Mutating a nanobody against a DUF4326 domain-containing protein

The target is a DUF4326 domain-containing protein from Actinomycetes.

Target sequence: MAQRVKVEGDRYHGHVPEGATYVGRAAPGLKASPYNSPHSVGGKGCRTCGGRVHERSEVIELYRAHLREHPELVERARQELAGQDLACWCKPDQECHADVLLAVVAGQEP

Starting nanobody, numbered sequentially along the chain: QWQLVESGGGLVQAGGSLRLSCTASGFTFSSYDMGWYRQTAGNEREWVAAIEPSGITIYADSVKGRFTISRDNAKNTVYLQMNSLKPEDTAVYYCAAELGEPNDLDEDDLYWGQGTPVTVSS

Folding the sequences together gives this model.
Amino acid sequence: MAQRVKVEGDRYHGHVPEGATYVGRAAPGLKASPYNSPHSVGGKGCRTCGGRVHERSEVIELYRAHLREHPELVERARQELAGQDLACWCKPDQECHADVLLAVVAGQEP
Amino acid sequence: QWQLVESGGGLVQAGGSLRLSCTASGFTFSSYDMGWYRQTAGNEREWVAAIEPSGITIYADSVKGRFTISRDNAKNTVYLQMNSLKPEDTAVYYCAAELGEPNDLDEDDLYWGQGTPVTVSS
């Protein structure tokens, strides 16, 4: 069963565990994924939402909405990511857009 | 209030050189890892180089041997010496201070400057 896995190493020495596909933002040594989140948490505010400050659960729901508005991205994810672990930087105890992707690739609607 | 101000960008012909500077204020510059990133139109920012407070440097493969990052803690300034420039190096260059661990959903892990544009003509 495909799982969410954490990128190994520090910021400048990050590597994707063997057999996983990176789904995060651009980082040293890692190209931005087409599946990264356009929305963000944090005190600087989300640039996609005109500077509004979001809780993490709100960003997760905004990511679901993003996928609903882009059925071509969902179709691509189901083709490319089927059966693959998904790698991201978020801590294992935090919700992450990769959790949404795993569910959607497994057949759930976003 | 924290500030990072980049300078030294401009137009240069392929094979040429530029030196970028980034001057910091409002925080203890000498305590932070500093980095340079660049962004081309339609793409996300890409990491170029980083330097630790101790002076240890790290470079992206695409710039190794051509770019040199350095810092002067007395002047609160980080530099990027860019030699043997190629048209592919055309981008807006940003300096950044590392505040926390990387995160896919949170942009508070880096503090960014405003950027300085670099154009390398063929």

All structures and binding effects here are computed, not measured.

1. What happens when the binder takes P to I at position 102 and L to E at position 110, both in CDR3? Both original residues touch target R11, and the proline also meets target W89. The mutant underperforms the starting design in silico. I102 adds contact with target R25, but E110 only grazes target K44, and binder E107 loses its salt bridge to R25. The losses may outweigh the gain.

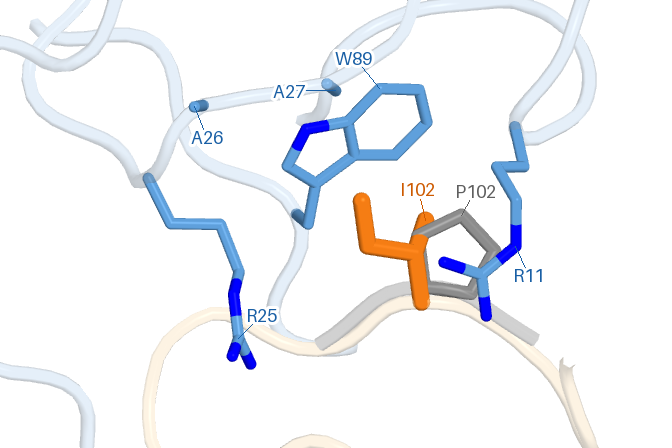
P to I at position 102, old side chain gray and new orange, with target R11, R25 and W89 in blue. Dashes in these pictures mark polar contacts in a single prediction; the text follows the consensus of the predictions, so the two can differ.

2. How about E to L at position 52, a CDR2 residue without steady contacts, plus L to A at position 110, beside target R11? The mutant is predicted to bind worse. L52 reaches target Y12, but A110 leaves R11 and binder D104 lets go of target C90, which may cost more.

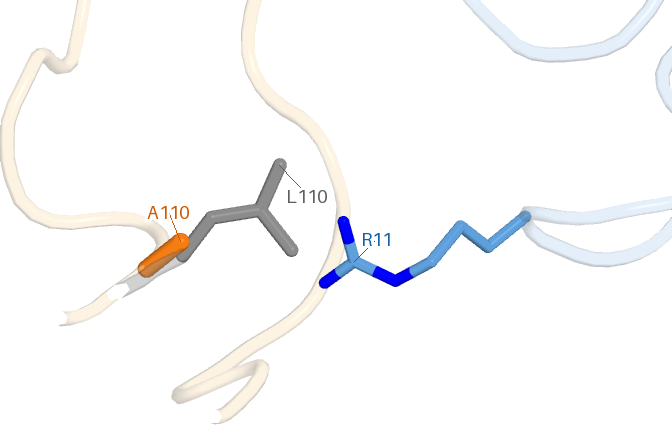
L to A at position 110, with target R11.

3. Can CDR3 accept D to Y at position 104 and L to Q at position 105? D104 hydrogen-bonds to the backbone of target W89 and C90, while L105 rests against target R56, V59 and H97. The modelled interface deteriorates sharply, and no reliable pose emerges. A bulky ring and a polar replacement for leucine are both plausible causes.

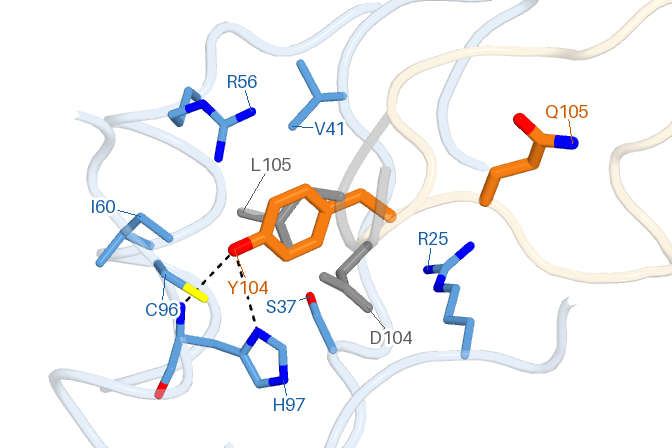
D to Y at position 104 and L to Q at position 105, with target R25, R56 and H97.

4. What follows from P to Q at position 102 and D to Y at position 108? The proline touches target R11 and W89, and the aspartate bonds to the backbone of target G43. Predicted binding is far worse. The binder cannot be placed with confidence, so there are no new contacts to explain why.

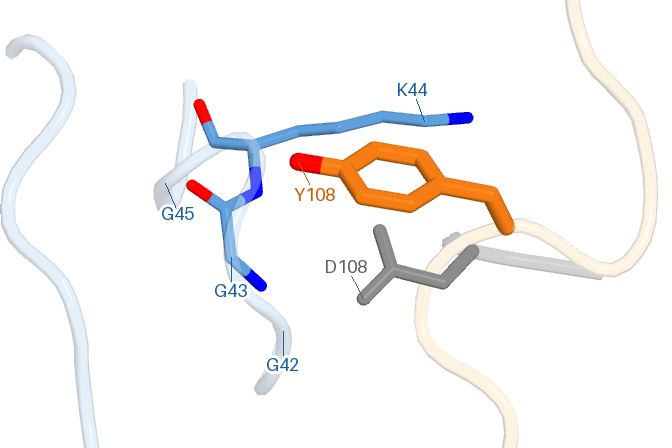
D to Y at position 108, laid onto the earlier pose, with target G42 through G45.

5. What of D to L at position 104 and D to Y at position 109? The first aspartate bonds to the backbone of target W89 and C90, and the second pairs with target R11. The mutations are expected to reduce affinity. L104 lies against target G24, C88 and H97, and Y109 against target A27, but this packing probably cannot replace the carboxylates' polar bonds.

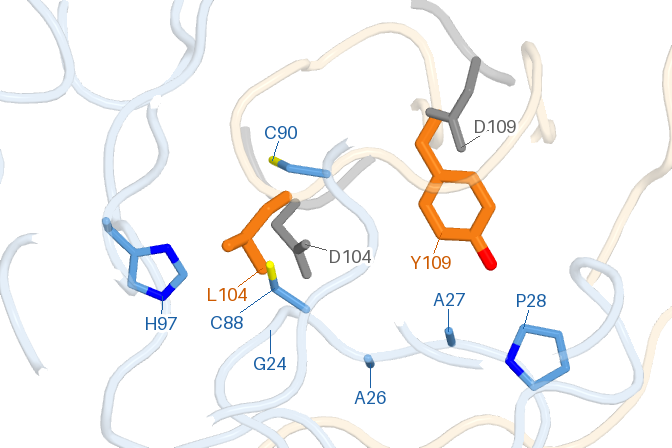
D to L at position 104 and D to Y at position 109, with target A27, C88 and H97.

6. Where do L to T at position 99 and L to E at position 110 take us? L99 has no regular partner, whereas L110 leans on target R11. The mutant underperforms in silico. T99 only brushes R11, and E110 keeps just a backbone bond to target K44. Lost packing may contribute, as may the broken bond between binder N103 and target R56.

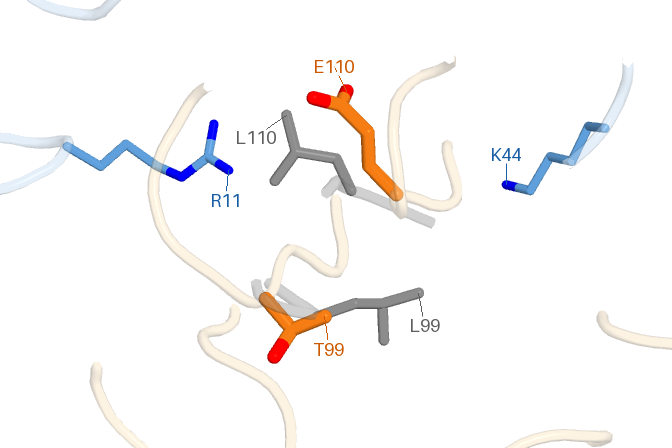
L to E at position 110 and L to T at position 99, with target R11 and K44.

7. How does N to L at position 103 fare alongside E to D at position 107? N103 hydrogen-bonds to target R56, and E107 forms salt bridges with target R25 and R47. The mutant is predicted to bind much worse and has no dependable pose. Leucine's side chain cannot make the asparagine's bond, which is one possible reason.

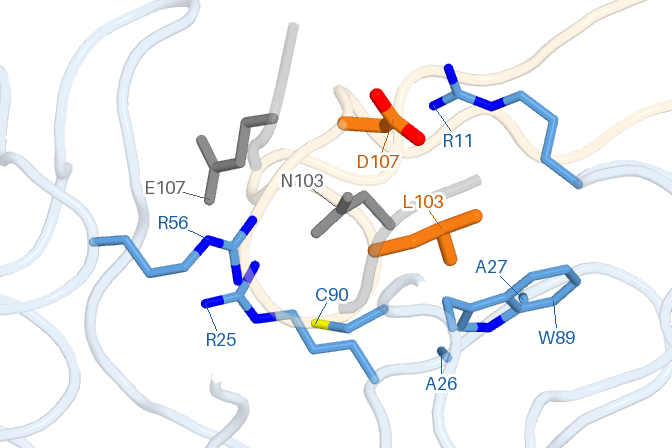
E to D at position 107 and N to L at position 103, with target R25, R56 and C90.

8. What if L to T at position 99, P to I at position 102 and E to D at position 107 come together? In the starting design, L99 lacks a steady partner, P102 touches target R11 and W89, and E107 pairs with target R25 and R47. The modelled interface improves, and this mutant becomes the current lead. I102 adds target A27, while T99 stays unengaged. D107 gives up the salt bridges and bonds to target S40, and binder D109 takes over R25. Each mutation has appeared in a losing pair, so the benefit seems to depend on context.

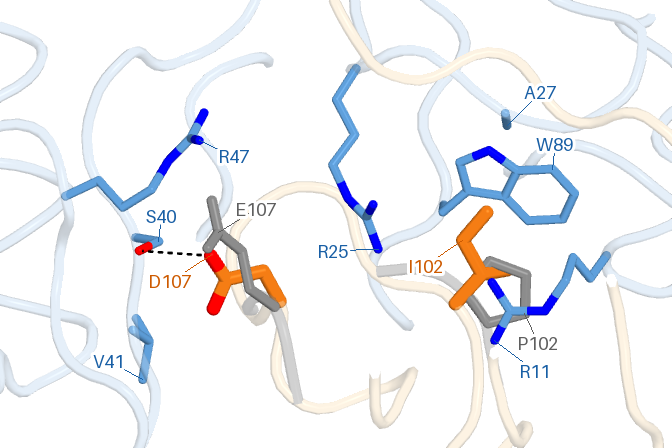
E to D at position 107 and P to I at position 102, with target R25, A27 and S40.

9. What comes of E to D at position 98, L to I at position 105 and D to F at position 108? On the target, E98 pairs with R11, L105 contacts V41, R56, V59 and H97, and D108 bonds to the backbone of G43 and K44. Expected affinity falls steeply. D98 keeps its salt bridge, but the pose shifts, taking I105 toward target S37 and C96 and F108 to target R11, A27 and P28. Releasing the target loop from V41 to G43 may be responsible.

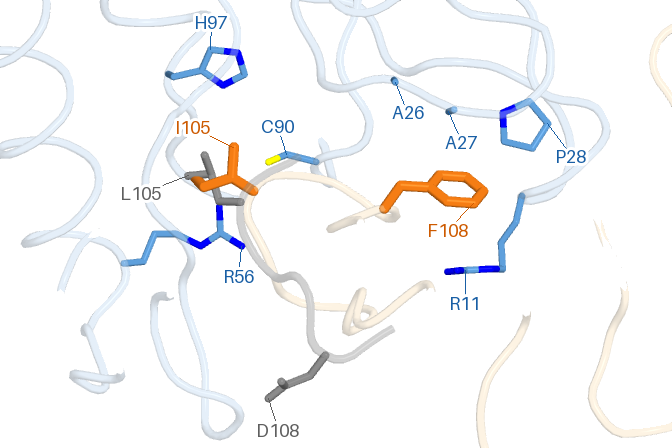
L to I at position 105 and D to F at position 108, with target R11, P28 and H97.

10. How does the current lead respond to G to L at position 100 and D to N at position 109? The glycine's backbone bonds to target R11, and D109 pairs with target R11 and R25. The mutant underperforms by a wide margin in silico. L100 gains contact with target D10 and Y12, but neutral N109 forms no salt bridge, which looks like the costlier change.

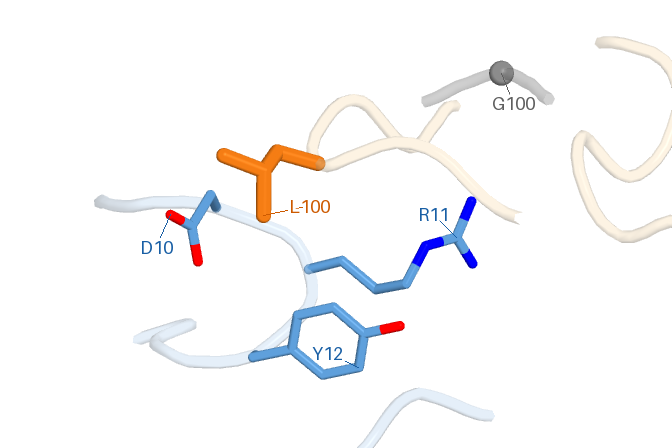
G to L at position 100, the old binder laid onto the new pose, with target D10, R11 and Y12.

11. And L to D at position 105 with D to E at position 107? L105 sits against target R56, V59 and H97, and D107 bonds to target S40. The modelled interface deteriorates. D105 hydrogen-bonds to H97, and E107 to the backbone of target G43 and K44. These bonds may not repay the loss of leucine's packing on R56 and V59.

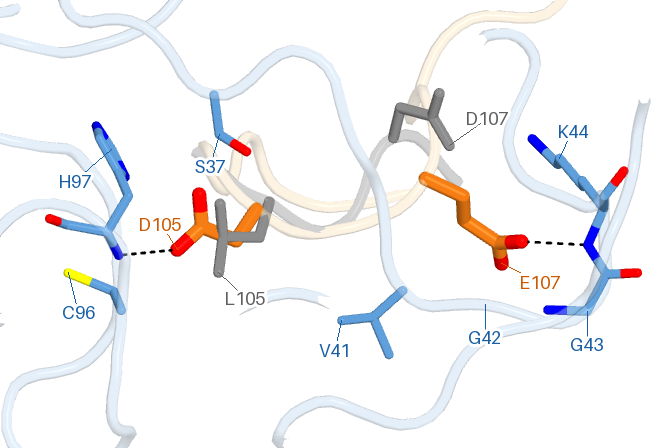
L to D at position 105 and D to E at position 107, with target G43, K44 and H97.

12. What should we expect from N to H at position 103, D to S at position 109 and Y to F at position 111? N103 bonds to target R56 and Q94, D109 pairs with target R11 and R25, and Y111 has no lasting contact. Predicted binding drops greatly, with no trustworthy pose. Disrupting the polar bonds at 103 and 109 is a reasonable suspect.

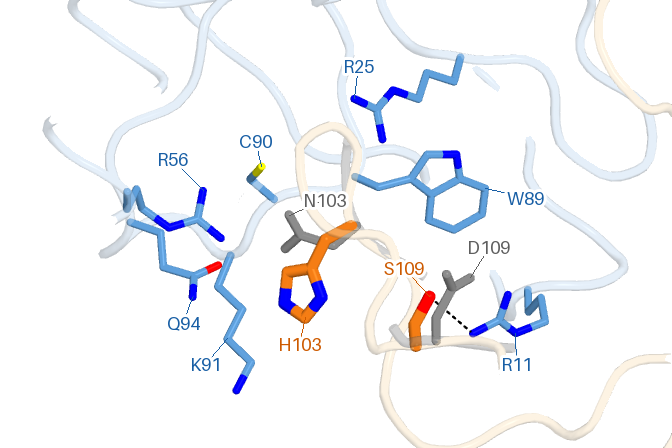
N to H at position 103 and D to S at position 109, with target R11, R25, R56 and Q94.

13. Does N to S at position 103, with L to E at position 110, help or hurt? N103 reaches target R56, C90 and Q94, and L110 lies against target R11. The pair is expected to reduce affinity substantially. S103 merely skims target R25 and W89, perhaps being too short for the old bonds, and E110 finds no salt bridge.

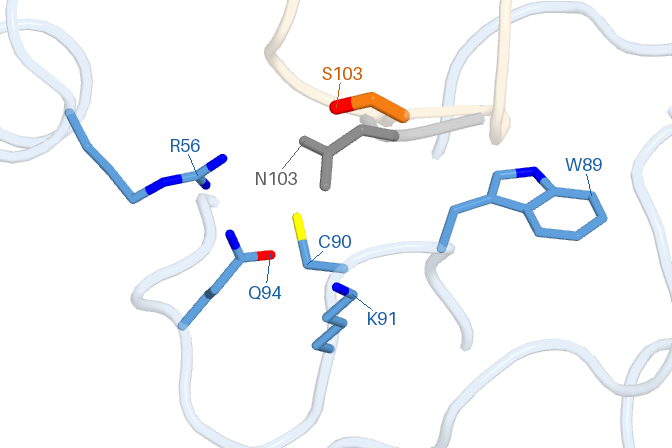
N to S at position 103, with target R56, C90 and Q94.

14. What about G to L at position 100 with L to E at position 110? Both old residues contact target R11, the glycine through its backbone. This mutant outperforms the current lead in silico and replaces it. L100 settles against target D10 and Y12 while keeping a backbone bond to R11. E110 forms salt bridges with target R11 and R25, as binder D109 drops out of steady contact. The earlier E110 mutants lack these bridges, and the earlier L100 mutant loses those of D109, suggesting that the extra packing pays when an acid pairs with both arginines.

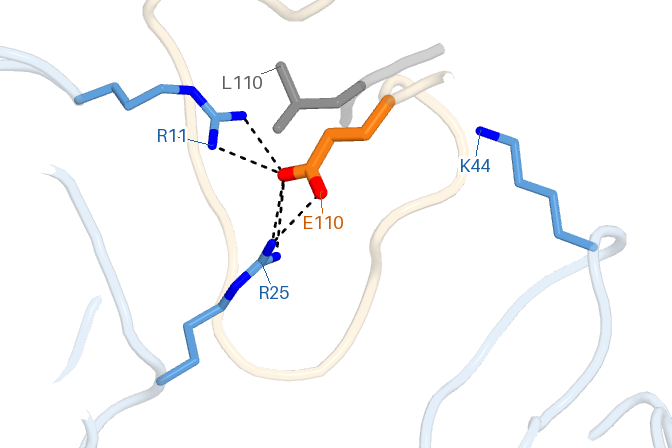
L to E at position 110, with target R11, R25 and K44.

15. With D109 now disengaged and Y111 only grazing target K44, what do D to L at position 109 and Y to L at position 111 do? The mutant is predicted to bind far worse. The leucines make only glancing contact with target R11 and K44, and binder W47 loses target Y12. The contacts do not readily explain so large a drop.

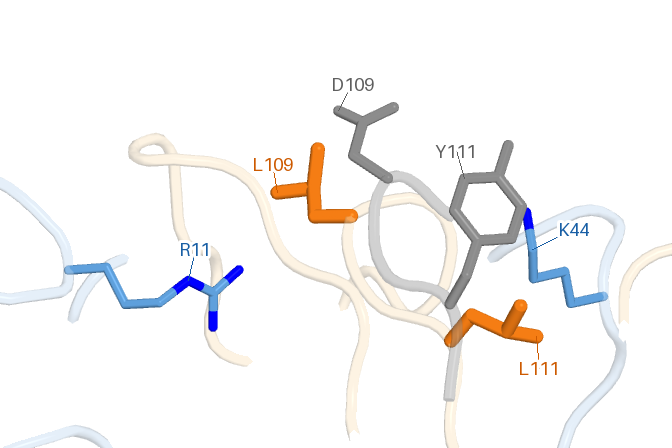
Y to L at position 111 and D to L at position 109, with target R11 and K44.

16. How do D to V at position 104 and D to Y at position 108 play out? Both aspartates bond to the target backbone, D104 at R25 and W89 and D108 at G43 and K44. The modelled interface deteriorates severely, leaving the pose uncertain. Probably neither replacement can grip the backbone as a small carboxylate does.

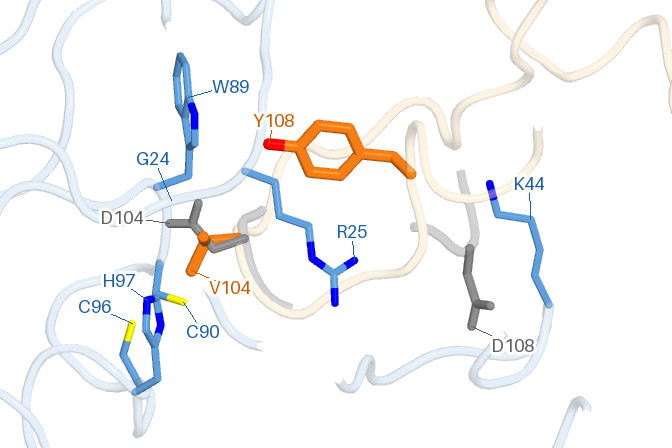
D to V at position 104 and D to Y at position 108, with target R25, K44 and W89.

17. What results from D to S at position 107, D to N at position 109 and Y to R at position 111? D107 bonds through its backbone to target K44, which Y111 brushes, and D109 has no steady partner. The mutant underperforms heavily in silico. S107 bonds along the target backbone from V41 to K44, but binder D108 loses target G42 and G43, and N109 stays idle. R111 brings a positive charge near K44, so poorer charge matching is a likely cause.

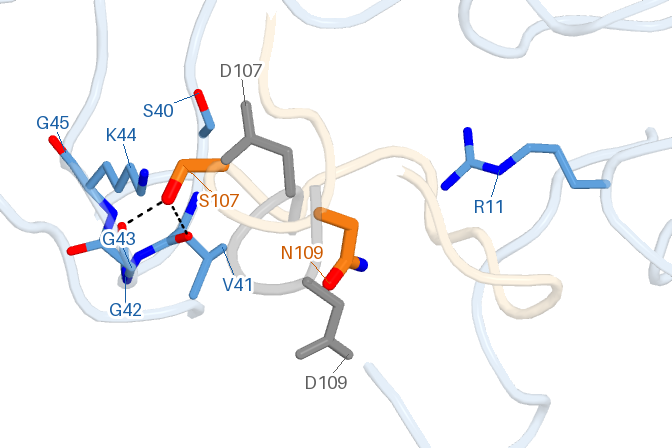
D to S at position 107 and D to N at position 109, with target R11 and V41 through K44.

18. What happens in CDR2 with E to L at position 52 and S to D at position 54, where neither residue holds the target steadily? The pair is expected to enhance affinity and is kept. L52 lightly touches target Y12, and D54 has no stable partner. Binder D33 gains a hydrogen bond to Y12 and binder E44 meets target K31, so the benefit may be indirect.

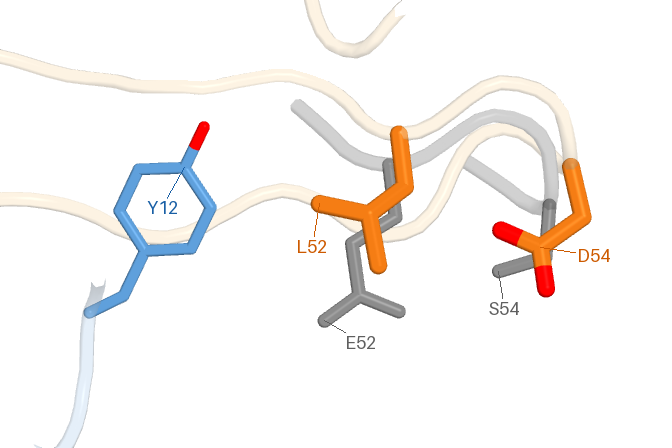
E to L at position 52 and S to D at position 54, with target Y12.

Mutant 18 is the best design overall and is predicted to bind far better than the start, with a confidently modelled interface. It carries L52, D54, T99, L100, I102, D107 and E110.

Final sequence: QWQLVESGGGLVQAGGSLRLSCTASGFTFSSYDMGWYRQTAGNEREWVAAILPDGITIYADSVKGRFTISRDNAKNTVYLQMNSLKPEDTAVYYCAAETLEINDLDDDDEYWGQGTPVTVSS

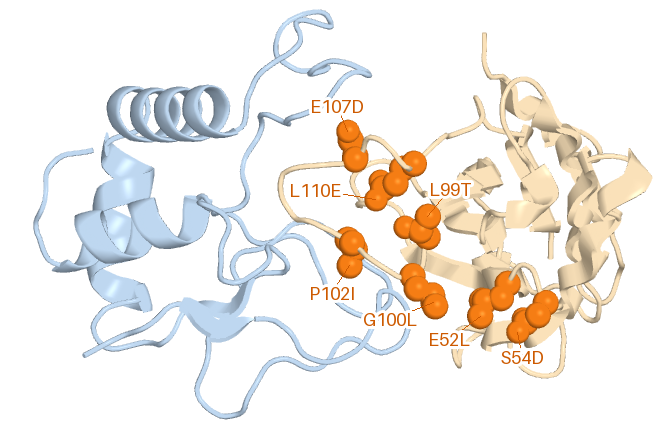
The final complex, target pale blue and binder pale orange, with side chains that differ from the start as orange spheres.

So what does this target want? The predictions favor an acidic CDR3 that meets its arginines and backbone groups. Binder E98 pairs with target R11, and E110 with target R11 and R25, although glutamate at 110 makes these bridges only in some backgrounds. Aspartate suits position 104, against the target backbone at R25, W89 and C90, and position 108, against target G43 and K44. Asparagine at 103 links target R56 and Q94.

Around these polar anchors, the models favor hydrophobic side chains: I102 against target A27 and W89, L105 against target R56 and V59, and L100 joining binder W47, A50 and I58 around target Y12.

The predictions disfavor mutants with aromatic or aliphatic replacements for D104, aromatic ones for D108, substitutes for N103, polar residues at 105, or a positive charge near target K44. Every mutant that removes D109 also scores worse, even when that residue has no steady contact. Because the mutations always come in groups, these preferences are inferences from combinations.